The binder covered a largely helical surface near the N-terminal end of the target sequence, which comes from a HEAT repeat domain-containing protein. Glutamates and a few lysines shared this surface with leucines, isoleucines and valines.

Target sequence: MVNIGEDRELLKELREITKNKEIWNVVINEVAAKLNENHSDDVKAKVLWLLGEMGLNHPLEVEKYVADIASYLHDDCSKLRERSVNALGRIGRADKHLIVPYLDKIMEMRKNNVEFVFIA

Starting nanobody: QVQLQESGGGLVQAGGSLRLSCAASGSTKKFLAMGWYRQAPGKEREFVAGIRISGSTKYADSVKGRFTISRDNDTVYLQMNSLKPEDTAVYYCAAGFRSFSWRAESMAYWGQGTQVTVSS

All structures and binding outcomes here were computed, not measured. Each design added mutations to the best nanobody so far, which I call the reference. The first reference was the starting nanobody, which could not be placed reliably on the target.

## Design 1: position 56

Taken alone, S to R at position 56, in CDR2, was predicted to weaken binding. Neither version had a trustworthy pose, so there were no contacts to explain the drop. The starting nanobody remained the reference.

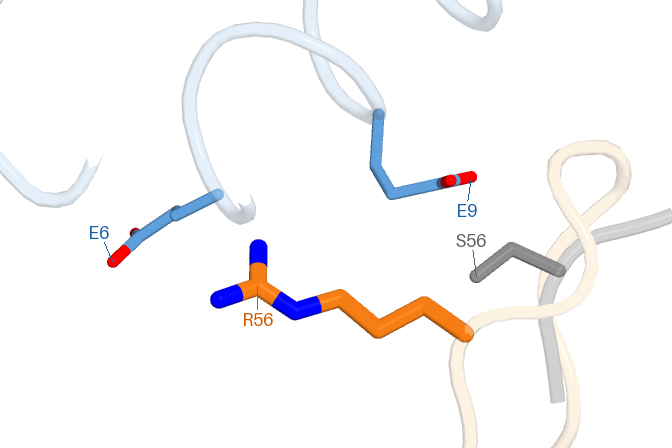
S to R at position 56 with target E6 and E9; close-ups show the old side chain gray, the new one orange and target residues blue. Each close-up shows one of several predicted models, with close polar atoms joined by dashes; only those that persist from model to model count as bonds in the text.

## Design 2: position 100

With F to H at position 100, in CDR3, the computed verdict was little change. The histidine hydrogen bonded to target E30, but the reference offered no reliable contacts for comparison. F100 stayed.

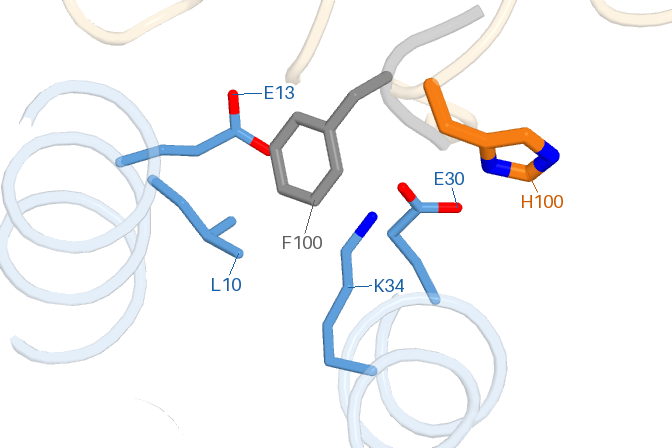
F to H at position 100, with target L10, E13, E30 and K34.

## Design 3: positions 29 and 53

K to S at position 29 (CDR1) and I to E at position 53 (CDR2) were expected to leave the nanobody less able to bind. The pose remained uncertain. Both mutations made the binder more negative, which may have suited this acidic surface poorly, and neither was kept.

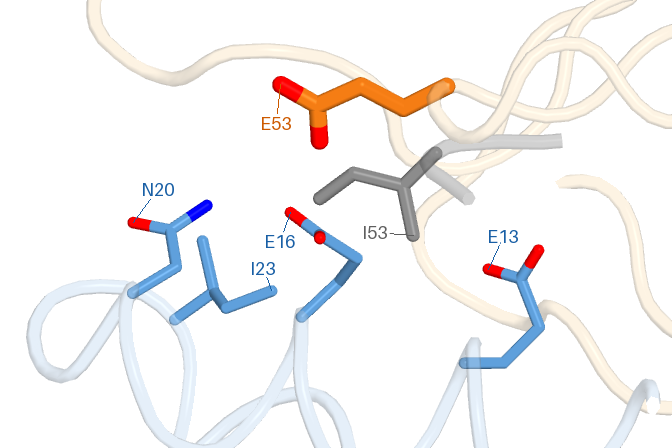
I to E at position 53, with target E13, E16, N20 and I23.

## Design 4: position 98

R to K at position 98, in CDR3, came out ahead of the reference in the prediction. The nanobody now had a credible pose, with its K98 forming a salt bridge to target E30. Arginine is also positive, so the gain presumably reflected lysine's shape or reach. This design became the reference.

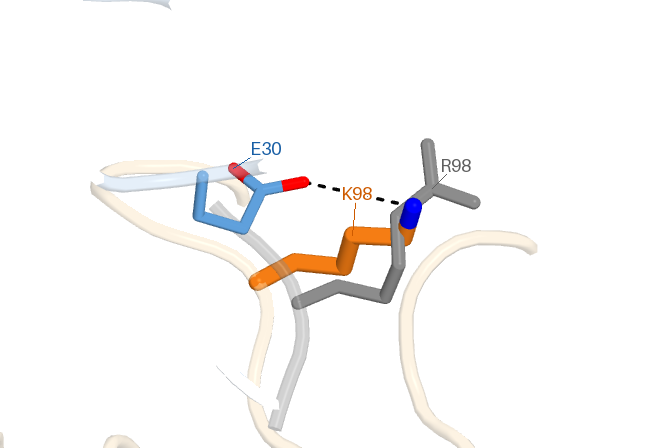
R to K at position 98, with target E30.

## Design 5: position 97

F to G at position 97, in CDR3, versus the reference: far weaker predicted binding. The phenylalanine had rested against target I23, V26 and V27, and with glycine the pose became uncertain. Removing the ring probably uncovered that hydrophobic patch and may also have loosened the loop. F97 stayed.

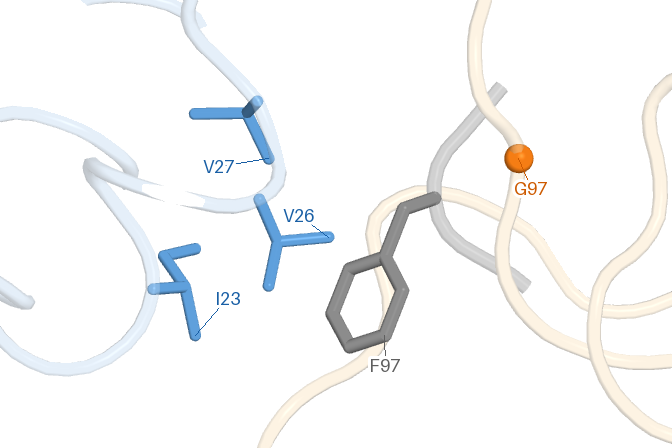
F to G at position 97, with target I23, V26 and V27.

## Design 6: position 29

Carrying K to F at position 29, the binder was modelled to attach less firmly. The lysine had only grazed target E22, I23, N25 and V26, whereas phenylalanine packed against E22 and I23. The closer contact did not pay, perhaps because a positive charge near a glutamate was lost. K29 stayed.

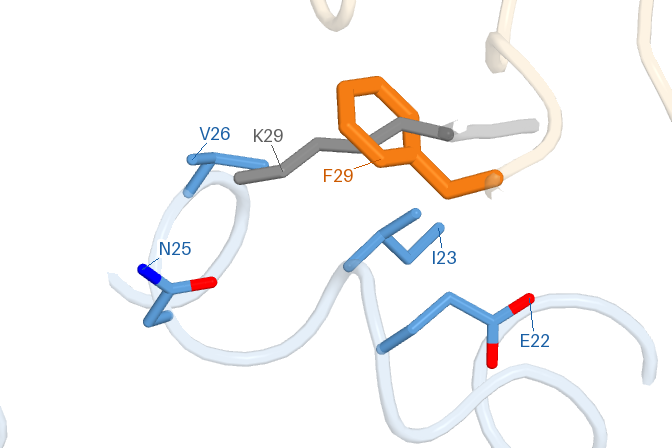
K to F at position 29, with target E22, I23, N25 and V26.

## Design 7: position 56

On its own, S to D at position 56 was predicted to bind about as tightly as the reference. Serine had hydrogen bonded to target E9. Aspartate put a negative charge beside that glutamate but formed a salt bridge with target K12, while binder S99 gained a hydrogen bond to target E13 and packing against E30. Gains and repulsion may have cancelled, and the reference stood.

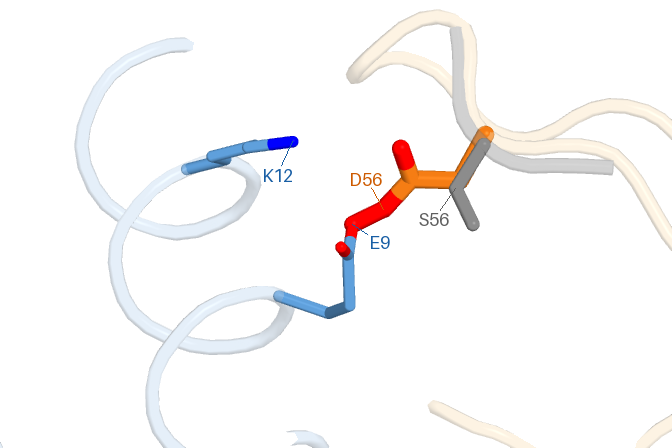
S to D at position 56, with target E9 and K12.

## Design 8: positions 56 and 98

With S to V at position 56 and K to A at position 98, the computed verdict was severe impairment. No dependable pose remained. Valine could not supply serine's hydrogen bond to target E9, nor alanine the lysine's salt bridge to target E30. The two losses could not be weighed separately, and both mutations were dropped.

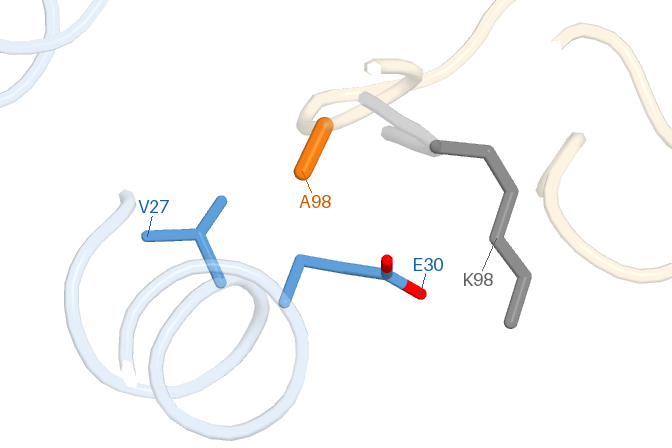
K to A at position 98, with target V27 and E30.

## Design 9: position 56

S to Q at position 56 was expected to leave the nanobody about as able to bind. Glutamine still lay against target E9 but made no hydrogen bond, and binder L32 gained contact with target E13. That hydrogen bond therefore looked replaceable, though S56 stayed.

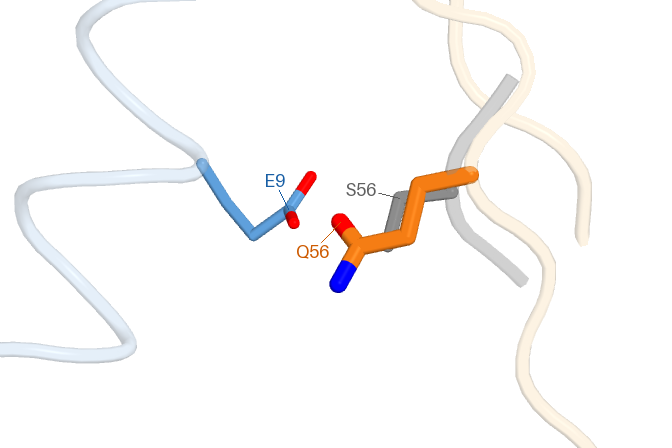
S to Q at position 56, with target E9.

## Design 10: positions 30 and 99

K to M at position 30 (CDR1) with S to G at position 99 (CDR3) fell behind the reference in the prediction. Methionine, like lysine, only brushed target N20, E22 and I23, and glycine kept the backbone hydrogen bond to target E30. Binder S54 gained packing on target E13, but binder K98 lost its salt bridge, possibly because glycine made the loop more flexible. Neither mutation was kept.

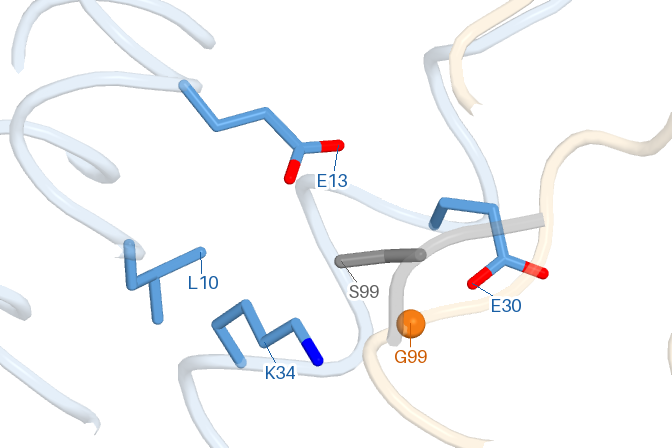
S to G at position 99, with target L10, E13, E30 and K34.

## Design 11: positions 30 and 97

K to V at position 30 plus F to Y at position 97, versus the reference: tighter predicted binding. Valine settled against target N20, E22 and I23, which lysine had only skimmed, and tyrosine kept an aromatic ring on target I23, V26 and V27. Binder L32 and S99 also gained packing on target E13 and E30, respectively. The compact, branched valine may have fitted better, but neither mutation was tested alone. Both entered the new reference.

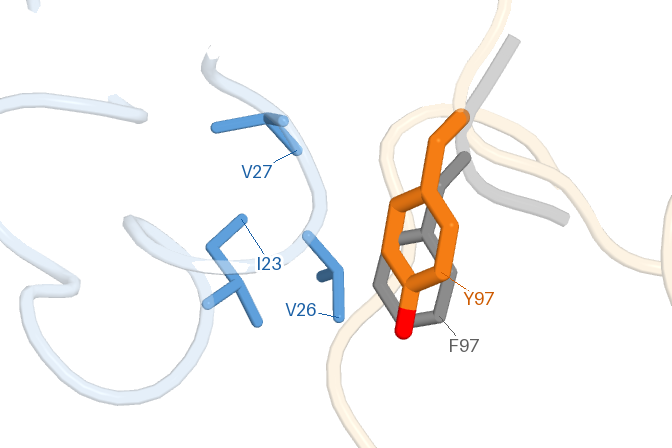
F to Y at position 97, with target I23, V26 and V27.

## Design 12: position 54

Carrying S to A at position 54, in CDR2, the binder was modelled to attach about as firmly. Losing the hydroxyl removed a hydrogen bond to target E9, but alanine kept contact with target K12 and added E13. Binder R52 also took over from L32 in packing on that glutamate. The exchange looked even, and S54 stayed.

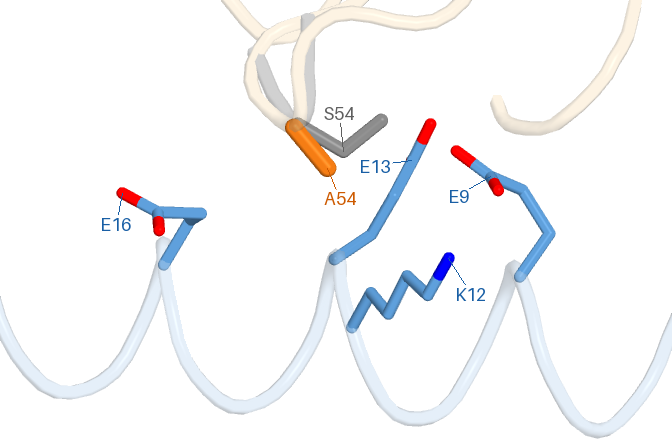
S to A at position 54, with target E9, K12, E13 and E16.

## Design 13: positions 30 and 100

Taken together, V to Q at position 30 and F to W at position 100 were predicted to weaken binding. Glutamine hardly engaged the patch valine had covered. Phenylalanine had lain on target E6, E9 and L10, while tryptophan lay on L10, E13, E30 and K34. Hydrogen bonds from binder S54 to target E9 and from binder S99 to target E30 disappeared. The larger ring may have crowded its neighbours, although the lost valine could also explain the drop. The reference stood.

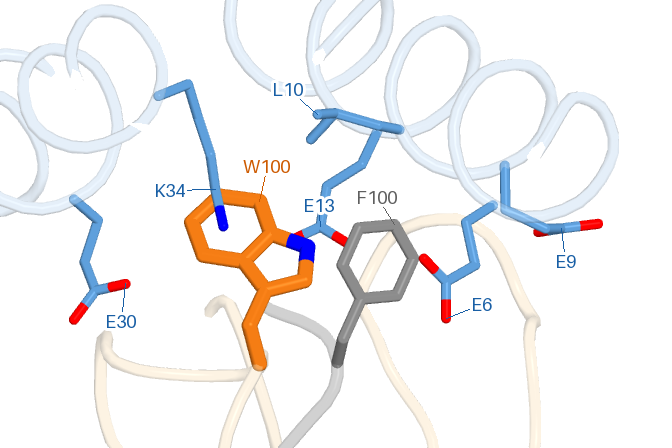
F to W at position 100, with target E6, E9, L10, E13, E30 and K34.

## Design 14: positions 28 and 54

With T to R at position 28 (CDR1) and S to D at position 54, the computed verdict was a large impairment. The binder could no longer be placed with confidence. Threonine had only grazed target I23, while serine had hydrogen bonded to target E9 and leaned on K12. Aspartate may have been repelled by nearby glutamates, but the arginine could not be ruled out. Both were discarded.

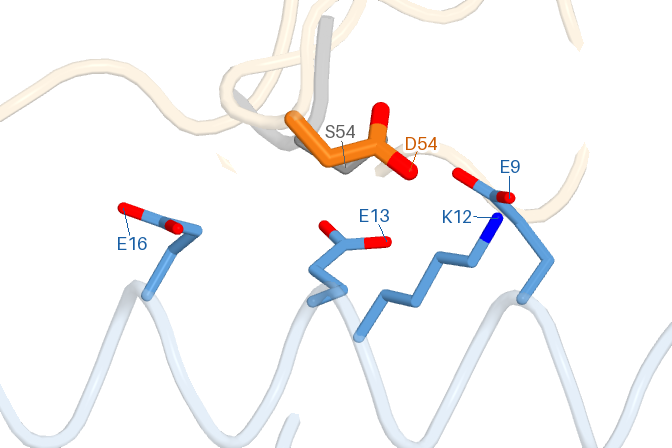
S to D at position 54, with the variant laid onto the earlier pose beside target E9, K12, E13 and E16.

## Design 15: position 99

S to F at position 99 was expected to leave the nanobody far better able to bind. Serine had engaged only target E30. Phenylalanine gave up the side-chain hydrogen bond, kept the backbone one, and packed among target L10, E13, I17, E30, V31 and K34. Binder R52 replaced L32 in packing on target E13.

The ring apparently filled a pocket between helices. Charged residues can line such a pocket, because the carbon stems of glutamate and lysine offer nonpolar surface. This design became the reference.

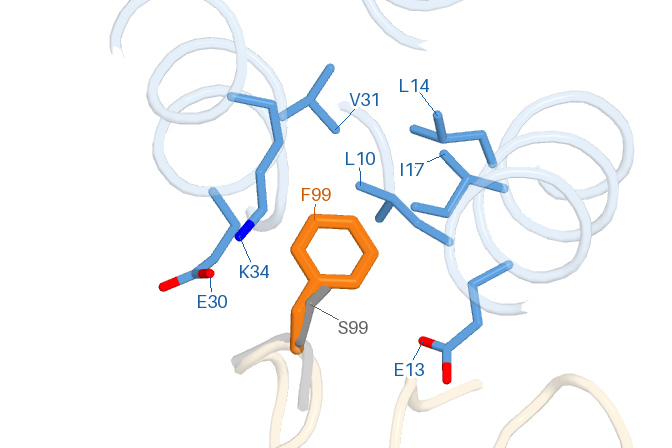
S to F at position 99, with target L10, E13, L14, I17, E30, V31 and K34.

## Design 16: positions 30 and 99

V to R at position 30 with F to S at position 99 came out far behind in the prediction. Arginine only brushed target N20 and I23, and serine kept just the backbone bond to target E30. Binder K29 gained a hydrogen bond to target N25, but binder S54 lost its bond to target E9, and binder F100 left target E6. Given the previous design, emptying the pocket probably contributed heavily. The reference stood.

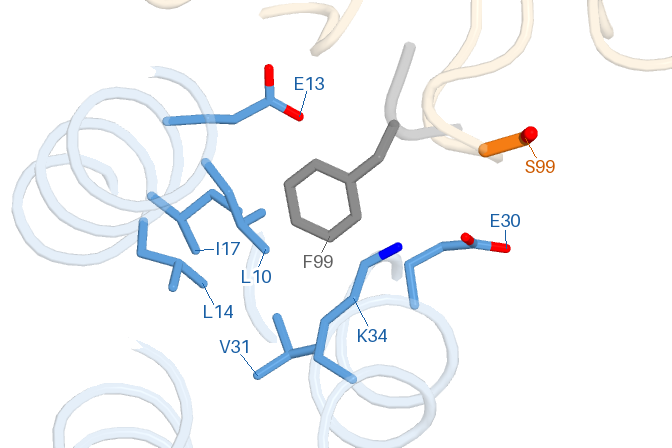
F to S at position 99, with target L10, E13, L14, I17, E30, V31 and K34.

## Design 17: position 52

R to V at position 52, in CDR2, versus the reference: much weaker predicted binding. Arginine had both packed against target E13 and formed a salt bridge with it, whereas valine scarcely reached it. The pose shifted, and binder V30 lost its packing on target N20, E22 and I23. The long, positive side chain seemed to help orient the whole nanobody, and it stayed.

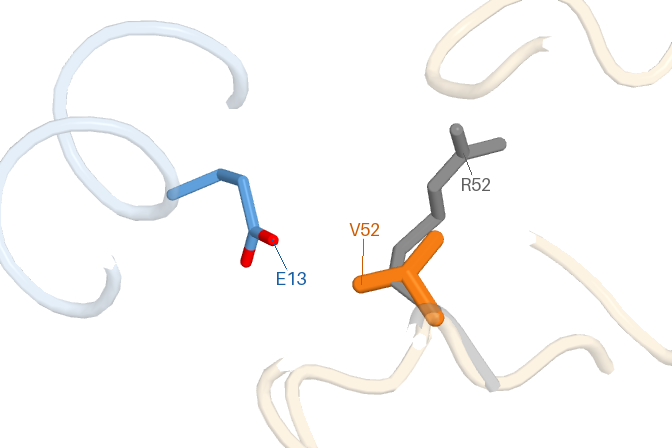
R to V at position 52, with the old binder laid onto the new pose beside target E13.

## Design 18: position 99

Carrying F to L at position 99, the binder was modelled to attach far less firmly. Leucine kept the backbone bond and contact with target L10, I17, E30 and K34, but missed E13 and V31. Binder V30, S54 and F100 lost contacts with target E22, E9 and L10, respectively, while binder K29 gained a hydrogen bond to target N25. Hydrophobicity alone was apparently insufficient without the ring's size and shape. F99 stayed.

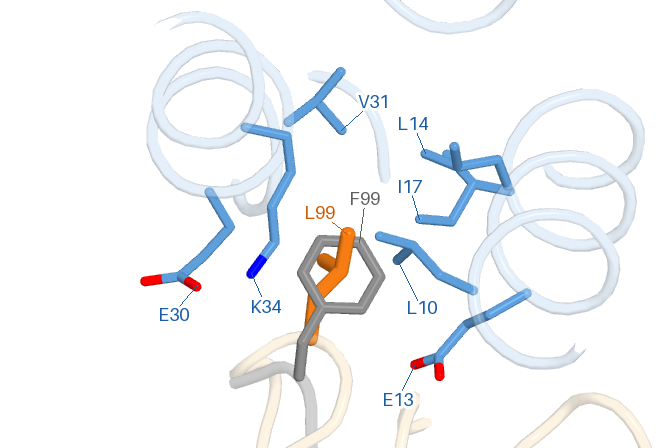
F to L at position 99, with target L10, E13, L14, I17, E30, V31 and K34.

## Design 19: position 99

Taken alone, F to N at position 99 was predicted to bind far less tightly than the reference. Asparagine lost the pocket contacts and only grazed target E30. Binder K98 lost its salt bridge, binder R52 its packing on target E13, and binder S56 its hydrogen bond to target E9. A small polar amide probably could not fill this site, and the mutation was dropped.

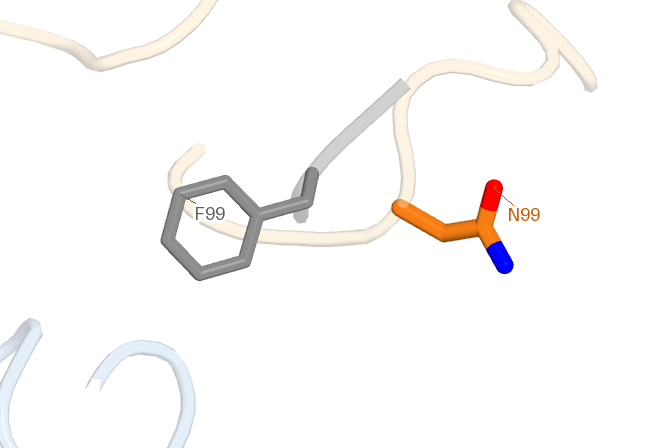
F to N at position 99, with the old binder laid onto the new pose and no target residue near enough to draw.

## The best design and what the target favored

Design 15 was the best overall, with a confidently modelled interface and far better predicted binding than the start. It carried K to V at position 30, F to Y at position 97, R to K at position 98 and S to F at position 99.

Final sequence: QVQLQESGGGLVQAGGSLRLSCAASGSTKVFLAMGWYRQAPGKEREFVAGIRISGSTKYADSVKGRFTISRDNDTVYLQMNSLKPEDTAVYYCAAGYKFFSWRAESMAYWGQGTQVTVSS

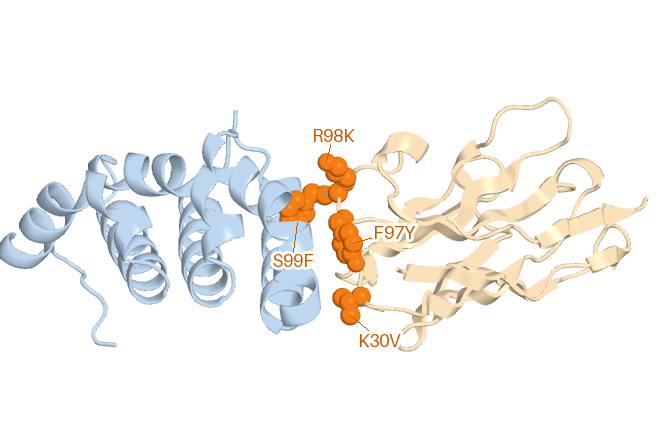
The final complex, with the target pale blue, the binder pale orange and side chains that differ from the start as orange spheres.

The predictions favored a CDR3 that laid aromatic rings on the target's nonpolar patches. Above all, they favored phenylalanine at binder position 99, in the pocket around target L10, I17 and V31. Position 97 suited phenylalanine or tyrosine over target I23, V26 and V27. Binder F100 covered target E6, E9 and L10, although histidine was tolerated there in the starting nanobody.

Around that core, they favored positive side chains paired with glutamates: binder K98 with target E30, and binder R52 with target E13. Binder V30, L32 and I53 added packing. The binder's serines at 54 and 56 hydrogen bonded to target E9, but either bond could be traded for other contacts.

The predictions argued against leucine or small polar residues at 99, glycine at 97, valine at 52, phenylalanine at 29 and arginine at 56. Acidic residues at 53 or 54, long side chains at 30 and tryptophan at 100 also looked unfavorable, with less certainty because each was tried only alongside another mutation.